A tyrosine, lying next to an isoleucine on one helix, marks the site addressed here on bacterial molybdopterin adenylyltransferase. The site continues across an isoleucine-rich strand to another helix bearing several asparagines. The starting design, a 65-residue minibinder, covered it with two helices and their connecting loop.

Target sequence: MQNMNKAAIITINDACALGQKEDTSGNLLINLLNNTGFEVISKIIISSDTEQIEKHLNIYSANENLSLIITIGGTGIGNKDYTPEITKKIIEKEVPGISELIRLKMAEDDANAFLTRIIAGIKNKILIINFPGRIKAVEKAFEAIKDILPNAISQIKA

Starting binder sequence: SDEELEKEAKKLFDKLFRIASEYVEKIKKAFKSSGSKAYSGKPAFRPNKKDEELMDEYLEIKKKL

A model of the two together, with the target as the first chain:
Amino acid sequence: MQNMNKAAIITINDACALGQKEDTSGNLLINLLNNTGFEVISKIIISSDTEQIEKHLNIYSANENLSLIITIGGTGIGNKDYTPEITKKIIEKEVPGISELIRLKMAEDDANAFLTRIIAGIKNKILIINFPGRIKAVEKAFEAIKDILPNAISQIKA
Amino acid sequence: SDEELEKEAKKLFDKLFRIASEYVEKIKKAFKSSGSKAYSGKPAFRPNKKDEELMDEYLEIKKKL
């Protein structure tokens, strides 16, 4: 397996960051990635603090051994939902088709899928994708994109 | 030298994320044995103030590269 299949996960959830709630969405995603040939080398939990989101995206995107960073949470229309704005600030090139594919897949079960403000983009040859926070949404998001991830990463790393 | 800076950066990254990596390995094992999203009993990595200071140092080194 080549280095271009290494991934990191950032869960953005205040209750999880305080230790009040288990990050079942993040744990599921570890398994989903591992079963499709990705090596998750790190997973962290942080609060919705925008400085923390930016700092951790910068930390992971500075590590050339990563191919994929997935964030979980902070993507709705609520007062503390800023993950997409911070991600937009970090990325060098947006890949809007990925977020479109995720929303369409989620919308099969729930029209409120179109209220999620997820984005995807590229920083330092690393693909960064926002995922919604609910566990069923994480399942749908991964299902939507799992088959295109190897080709996308290959093209980014070329 | 850039070689010394890259070596220092790698050491800092490994130090920062050792707990996160250990947690990931436990979750992977739990899914293999239980087939579900098991709670491992060990908390996931939640950076504290000392970790944030190391993160600042790491980013400063990467900026020089």

All structures and effects came from computation and interface scoring, with nothing measured experimentally. Each step mutated the parent sequence, meaning the best binder up to that point.

## Step 1: F31M

F31M made predicted binding much weaker. Phe31, in the binder's first helix, had rested against target Asn27, Leu28 and Asn31, and the mutant could not be placed reliably. Flexible methionine was probably a poor substitute for a flat ring on this surface.

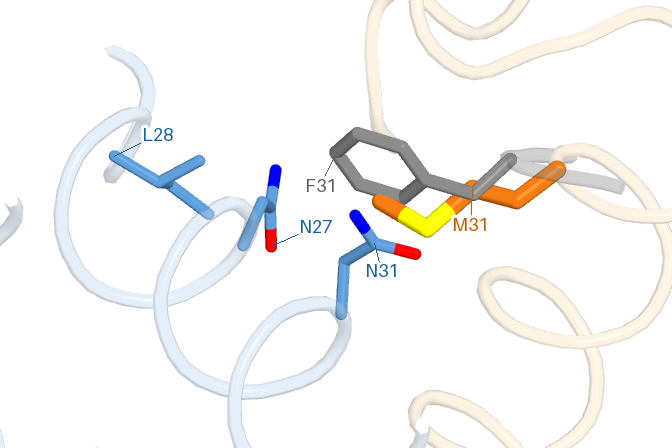
F31M is shown with target Asn27, Leu28 and Asn31, with the old side chain gray, the new one orange and target residues blue. Here and below, any dashes link polar atoms that lie close in one sampled model; the text follows the consensus of the predictions, so the two can differ.

## Step 2: S21F

With S21F, predicted binding was essentially unchanged, and the parent sequence stayed. Ser21, in the first helix, had hydrogen-bonded to the backbone of target Ile41, whereas phenylalanine packed against that residue. The exchange of polar for nonpolar contact apparently came out even.

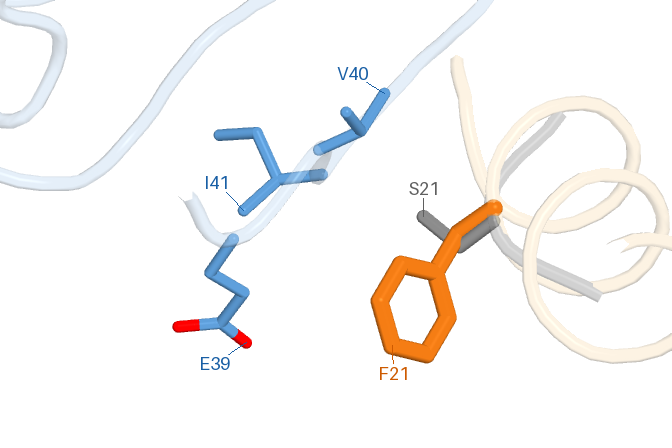
S21F is shown with target Glu39, Val40 and Ile41.

## Step 3: V24T

V24T was far inferior by the score and left the binding mode uncertain. Val24, in the first helix, had nestled against target Ile30, Val40 and Ser42. Threonine is similar in shape, so the likely problem was a hydroxyl in a largely nonpolar spot.

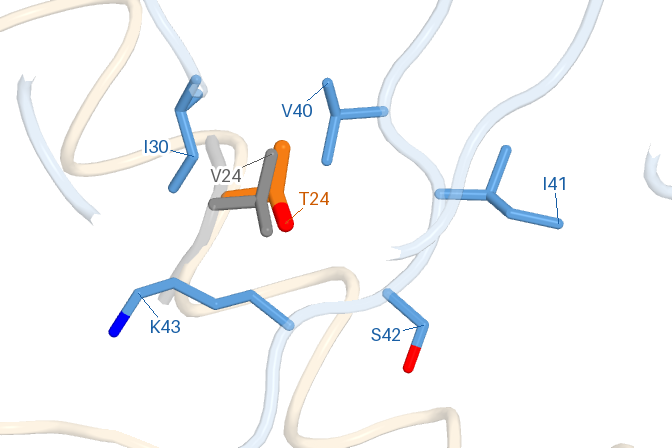
V24T is shown with target Ile30, Val40, Ile41, Ser42 and Lys43.

## Step 4: Y23S, V24F, D56Y

Together, Y23S, V24F and D56Y greatly reduced predicted binding, and no dependable complex emerged. Binder Tyr23 had hydrogen-bonded to target Asn27 and touched Lys43, while Asp56, in the second helix, had formed a salt bridge with target Lys55. Losing these contacts or crowding position 24 could each have contributed.

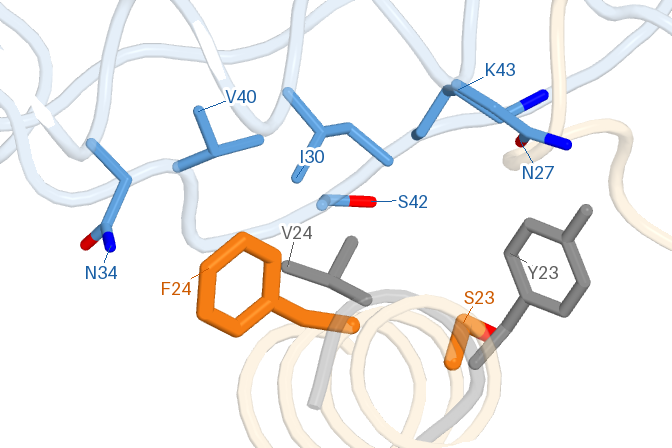
V24F and Y23S are overlaid on the parent's pose, near target Asn27, Ile30, Val40, Ser42 and Lys43.

## Step 5: L16F, S40V, E53A

Predicted binding was weaker with L16F, S40V and E53A. None of the original residues had steadily contacted the target. The new Phe16, in the first helix, reached target Ile59, but binder Tyr39 lost its backbone hydrogen bond to target Glu22, and binder Met55 left target Lys55. These losses may have outweighed the gain.

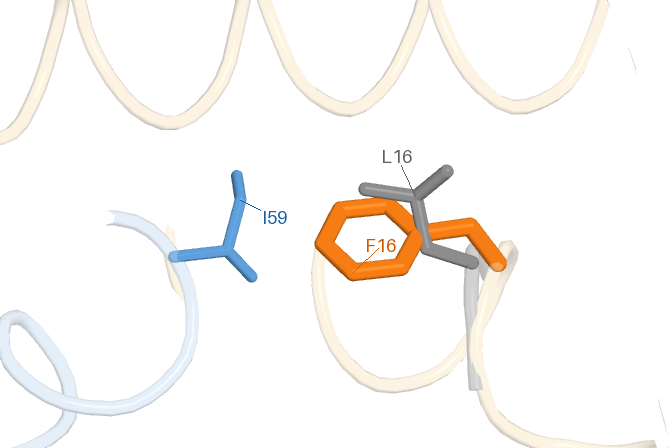
L16F is shown with target Ile59.

## Step 6: E52L, D56N, Y58F, L59F

The combination of E52L, D56N, Y58F and L59F was far inferior by the score, with no reliable placement. It removed the second helix's hydrogen bond to target Gln52 and salt bridge to target Lys55, and altered side chains lying against target Ile59. No single cause could be assigned.

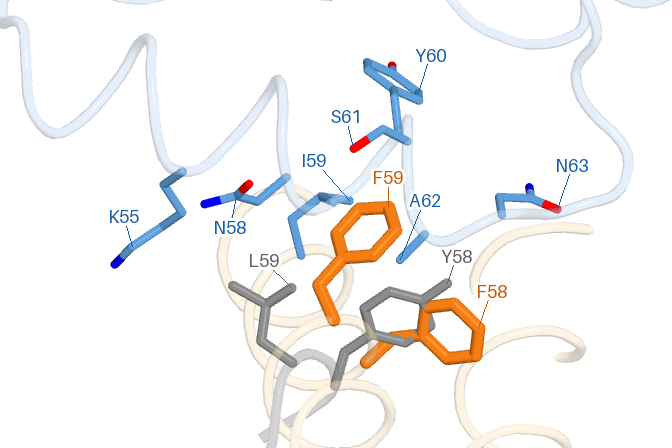
L59F and Y58F are overlaid on the parent's pose, near target Lys55, Asn58, Ile59, Tyr60 and Ala62.

## Step 7: Y23A

Y23A reduced predicted binding and left the pose in doubt. Alanine could supply neither the tyrosine's hydrogen bond to target Asn27 nor its reach to target Lys43, suggesting that these helped seat the first helix.

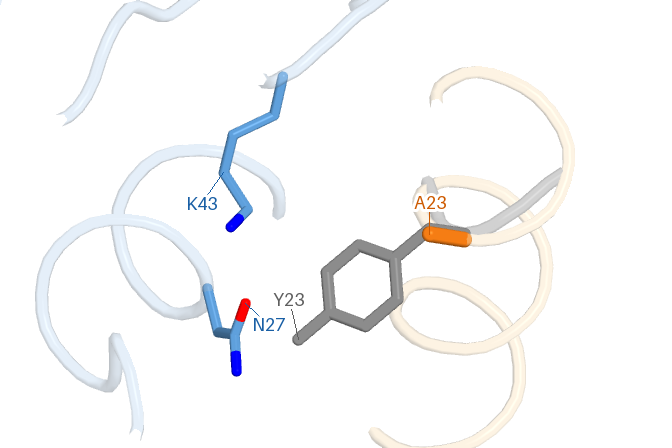
Y23A is shown with target Asn27 and Lys43.

## Step 8: S21L

S21L improved predicted binding and entered the parent sequence. Leucine replaced the serine's hydrogen bond with packing against target Ile41, which binder Phe13 now also touched. Since phenylalanine at 21 had brought no gain, leucine's smaller, branched shape may have mattered as well as its hydrophobicity.

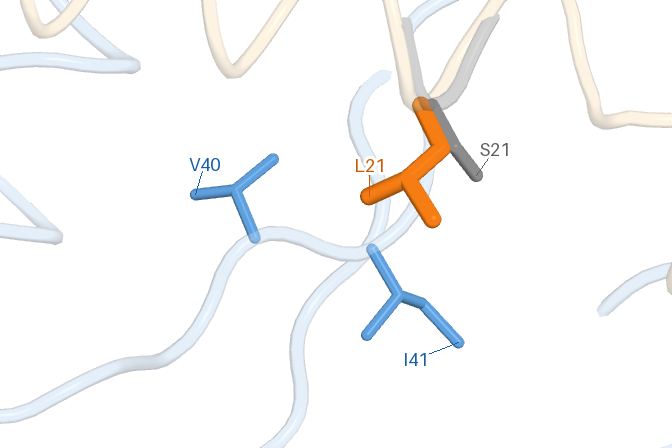
S21L is shown with target Val40 and Ile41.

## Step 9: Y39K

Predicted binding was much weaker after Y39K, and the mutant had no trustworthy pose. Tyr39, in the binder's loop, had lain against target Glu22. Lysine might have complemented that acid, so the result hinted that the ring mattered more than charge pairing.

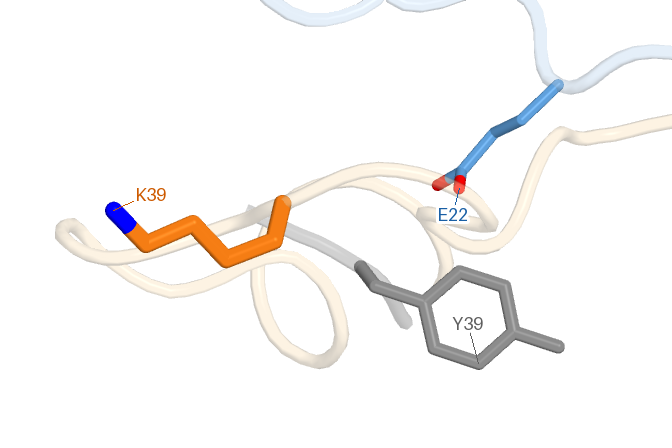
Y39K is overlaid on the parent's pose, beside target Glu22.

## Step 10: L21M, A44I, R46L, P47N

L21M, A44I, R46L and P47N sharply reduced predicted binding, leaving the complex ill-defined. In the binder's loop, Ala44 had touched target Ile45, Arg46 had hydrogen-bonded to the backbone of target Cys16 and Ala17, and Pro47 had met target His56. Losing arginine's donors or proline's rigidity was a plausible cause, though neither was isolated.

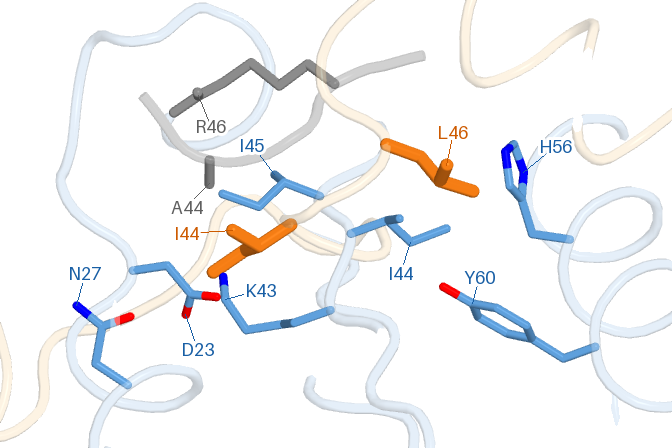
R46L and A44I are overlaid on the parent's pose, near target Asp23, Lys43, Ile44, Ile45 and His56.

## Step 11: L16F, S40V, E57R

With L16F, S40V and E57R, predicted binding was stronger, and all were carried forward. Phe16 now covered the hydrophobic target residues Ile44, Ile59 and Tyr60, and Val40, in the loop, met target Glu22. Arg57 made no steady contact. An unfavorable approach of binder Glu6 to target Glu64 also disappeared. Step 5 had shared L16F and S40V, but its parent and remaining mutation differed, so the gain could not be credited to one change.

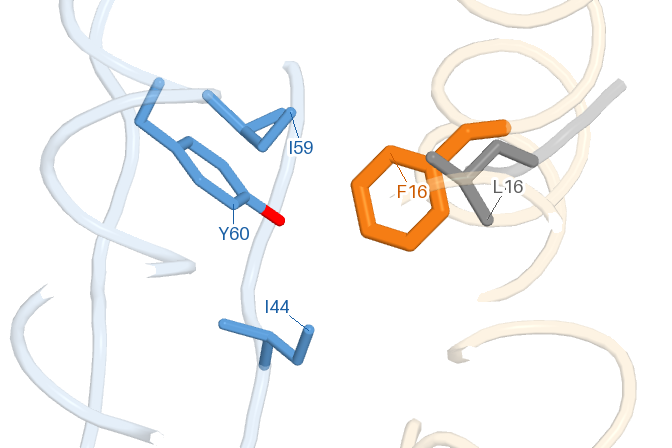
L16F is shown with target Ile44, Ile59 and Tyr60.

## Step 12: Y39D

Y39D was far inferior by the score and could not be positioned with confidence. Binder Tyr39 had by then settled against target Thr24, Asn27 and Leu28, with a backbone hydrogen bond to Asn27. As both an acid and a base had fared badly, the position seemed to favor a broad, uncharged side chain.

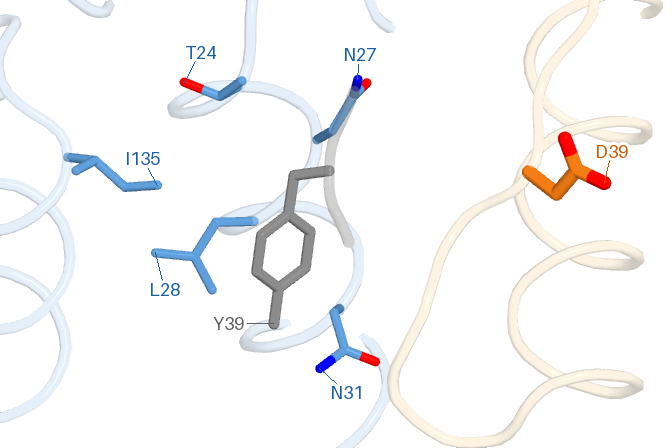
Y39D is overlaid on the parent's pose, near target Thr24, Asn27, Leu28, Asn31 and Ile135.

## Step 13: K28L, F31W, E52D, Y58F

K28L, F31W, E52D and Y58F made predicted binding much weaker, with an uncertain pose. Binder Lys28 had only grazed the target, but Phe31 had contacted target Asn27, and Glu52 had engaged target Lys55 and His56. Tryptophan may have been too bulky or aspartate too short, but the effects were inseparable.

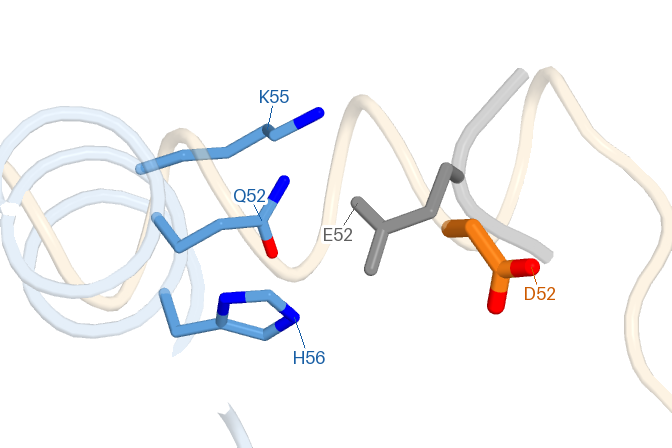
E52D is overlaid on the parent's pose, near target Gln52, Lys55 and His56.

## Step 14: M55V

Predicted binding improved with M55V, which joined the parent sequence. In the second helix, valine kept methionine's contact with target Ile59 and exchanged target His56 for Lys55, while binder Phe13 also reached Ile59. A compact side chain may have let the helices sit closer to the target, although binder Tyr39 lost contacts.

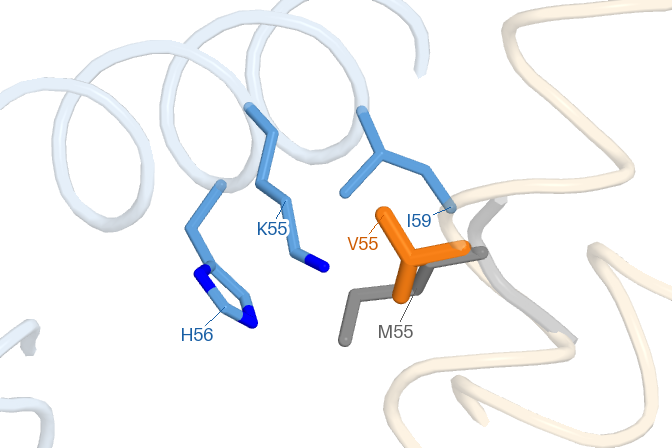
M55V is shown with target Lys55, His56 and Ile59.

## Step 15: F13M, K28E, A38S, Y58F

The variant with F13M, K28E, A38S and Y58F was superior by the score and became the parent sequence. In the first helix, Met13 kept contact with target Ala62 and Asn63 but left Ile59, and Glu28 hydrogen-bonded to target Asn34. Phe58 added target Ala62 to its contact with Ile59, while Ser38 had no steady partner. Binder Leu21 gained a backbone hydrogen bond with target Ile41, and binder Tyr39 regained target Thr24 and Asn27. The benefit may have been shared.

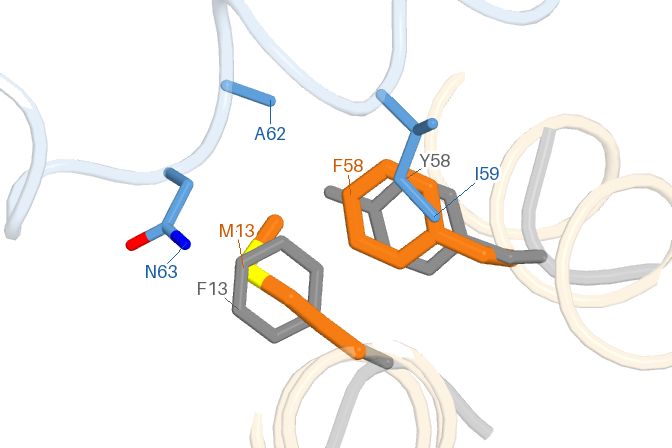
F13M and Y58F are shown with target Ile59, Ala62 and Asn63.

## Step 16: E52Q

E52Q greatly reduced predicted binding. Binder Glu52 had formed a salt bridge with target Lys55 and a hydrogen bond with target His56, whereas glutamine hydrogen-bonded to target Gln52 instead. The two side chains are nearly the same size, which pointed to the importance of the negative charge.

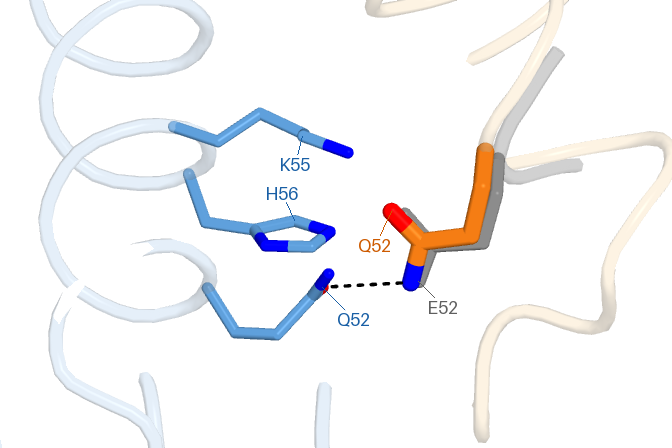
E52Q is shown with target Gln52, Lys55 and His56.

## Step 17: M13F

The reversion M13F made predicted binding much weaker and gave no reliable pose. Binder Met13 had fitted against target Ala62 and Asn63. Earlier parents had tolerated phenylalanine, so the preference seemed to depend on the other step 15 mutations, though the contacts did not explain how.

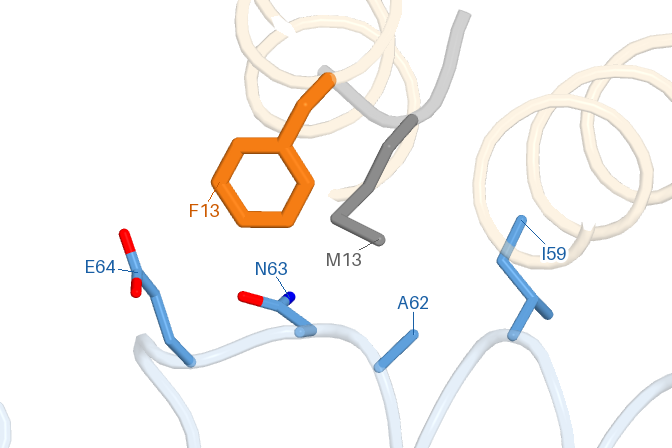
M13F is overlaid on the parent's pose, near target Ile59, Ala62, Asn63 and Glu64.

## Final design

The best design came from step 15 and carried F13M, L16F, S21L, K28E, A38S, S40V, M55V, E57R and Y58F. Its interface was confidently modelled, and its predicted binding was far stronger than the starting design's.

Final binder sequence: SDEELEKEAKKLMDKFFRIALEYVEKIEKAFKSSGSKSYVGKPAFRPNKKDEELVDRFLEIKKKL

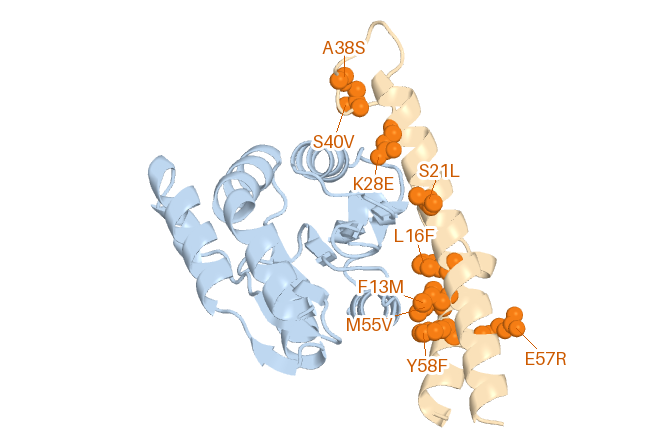
The final complex is shown with the target pale blue, the binder pale orange and side chains that differ from the start as orange spheres.

## What the target favored

The predictions favored nonpolar cover around target Ile59, Tyr60 and Ala62, supplied by binder Phe16, Phe17, Phe58 and a compact Val55, with methionine preferred at 13 in the final setting. Along target Val40 to Ser42, they favored aliphatic residues, Leu21 and Val24. Target Asn27 and its neighbors suited the rings of binder Phe31 and Tyr39.

Target Lys55 called for negative charge, most clearly from binder Glu52, with Asp56 alongside. The binder's loop also hydrogen-bonded to the target backbone, through the backbone of Phe45 and through Arg46, although neither was tested alone.

The changes to avoid, by these predictions, were a hydroxyl at binder position 24, a charge at 39, a neutral amide at 52, methionine at 31 and, at least in the starting design, truncation of Tyr23.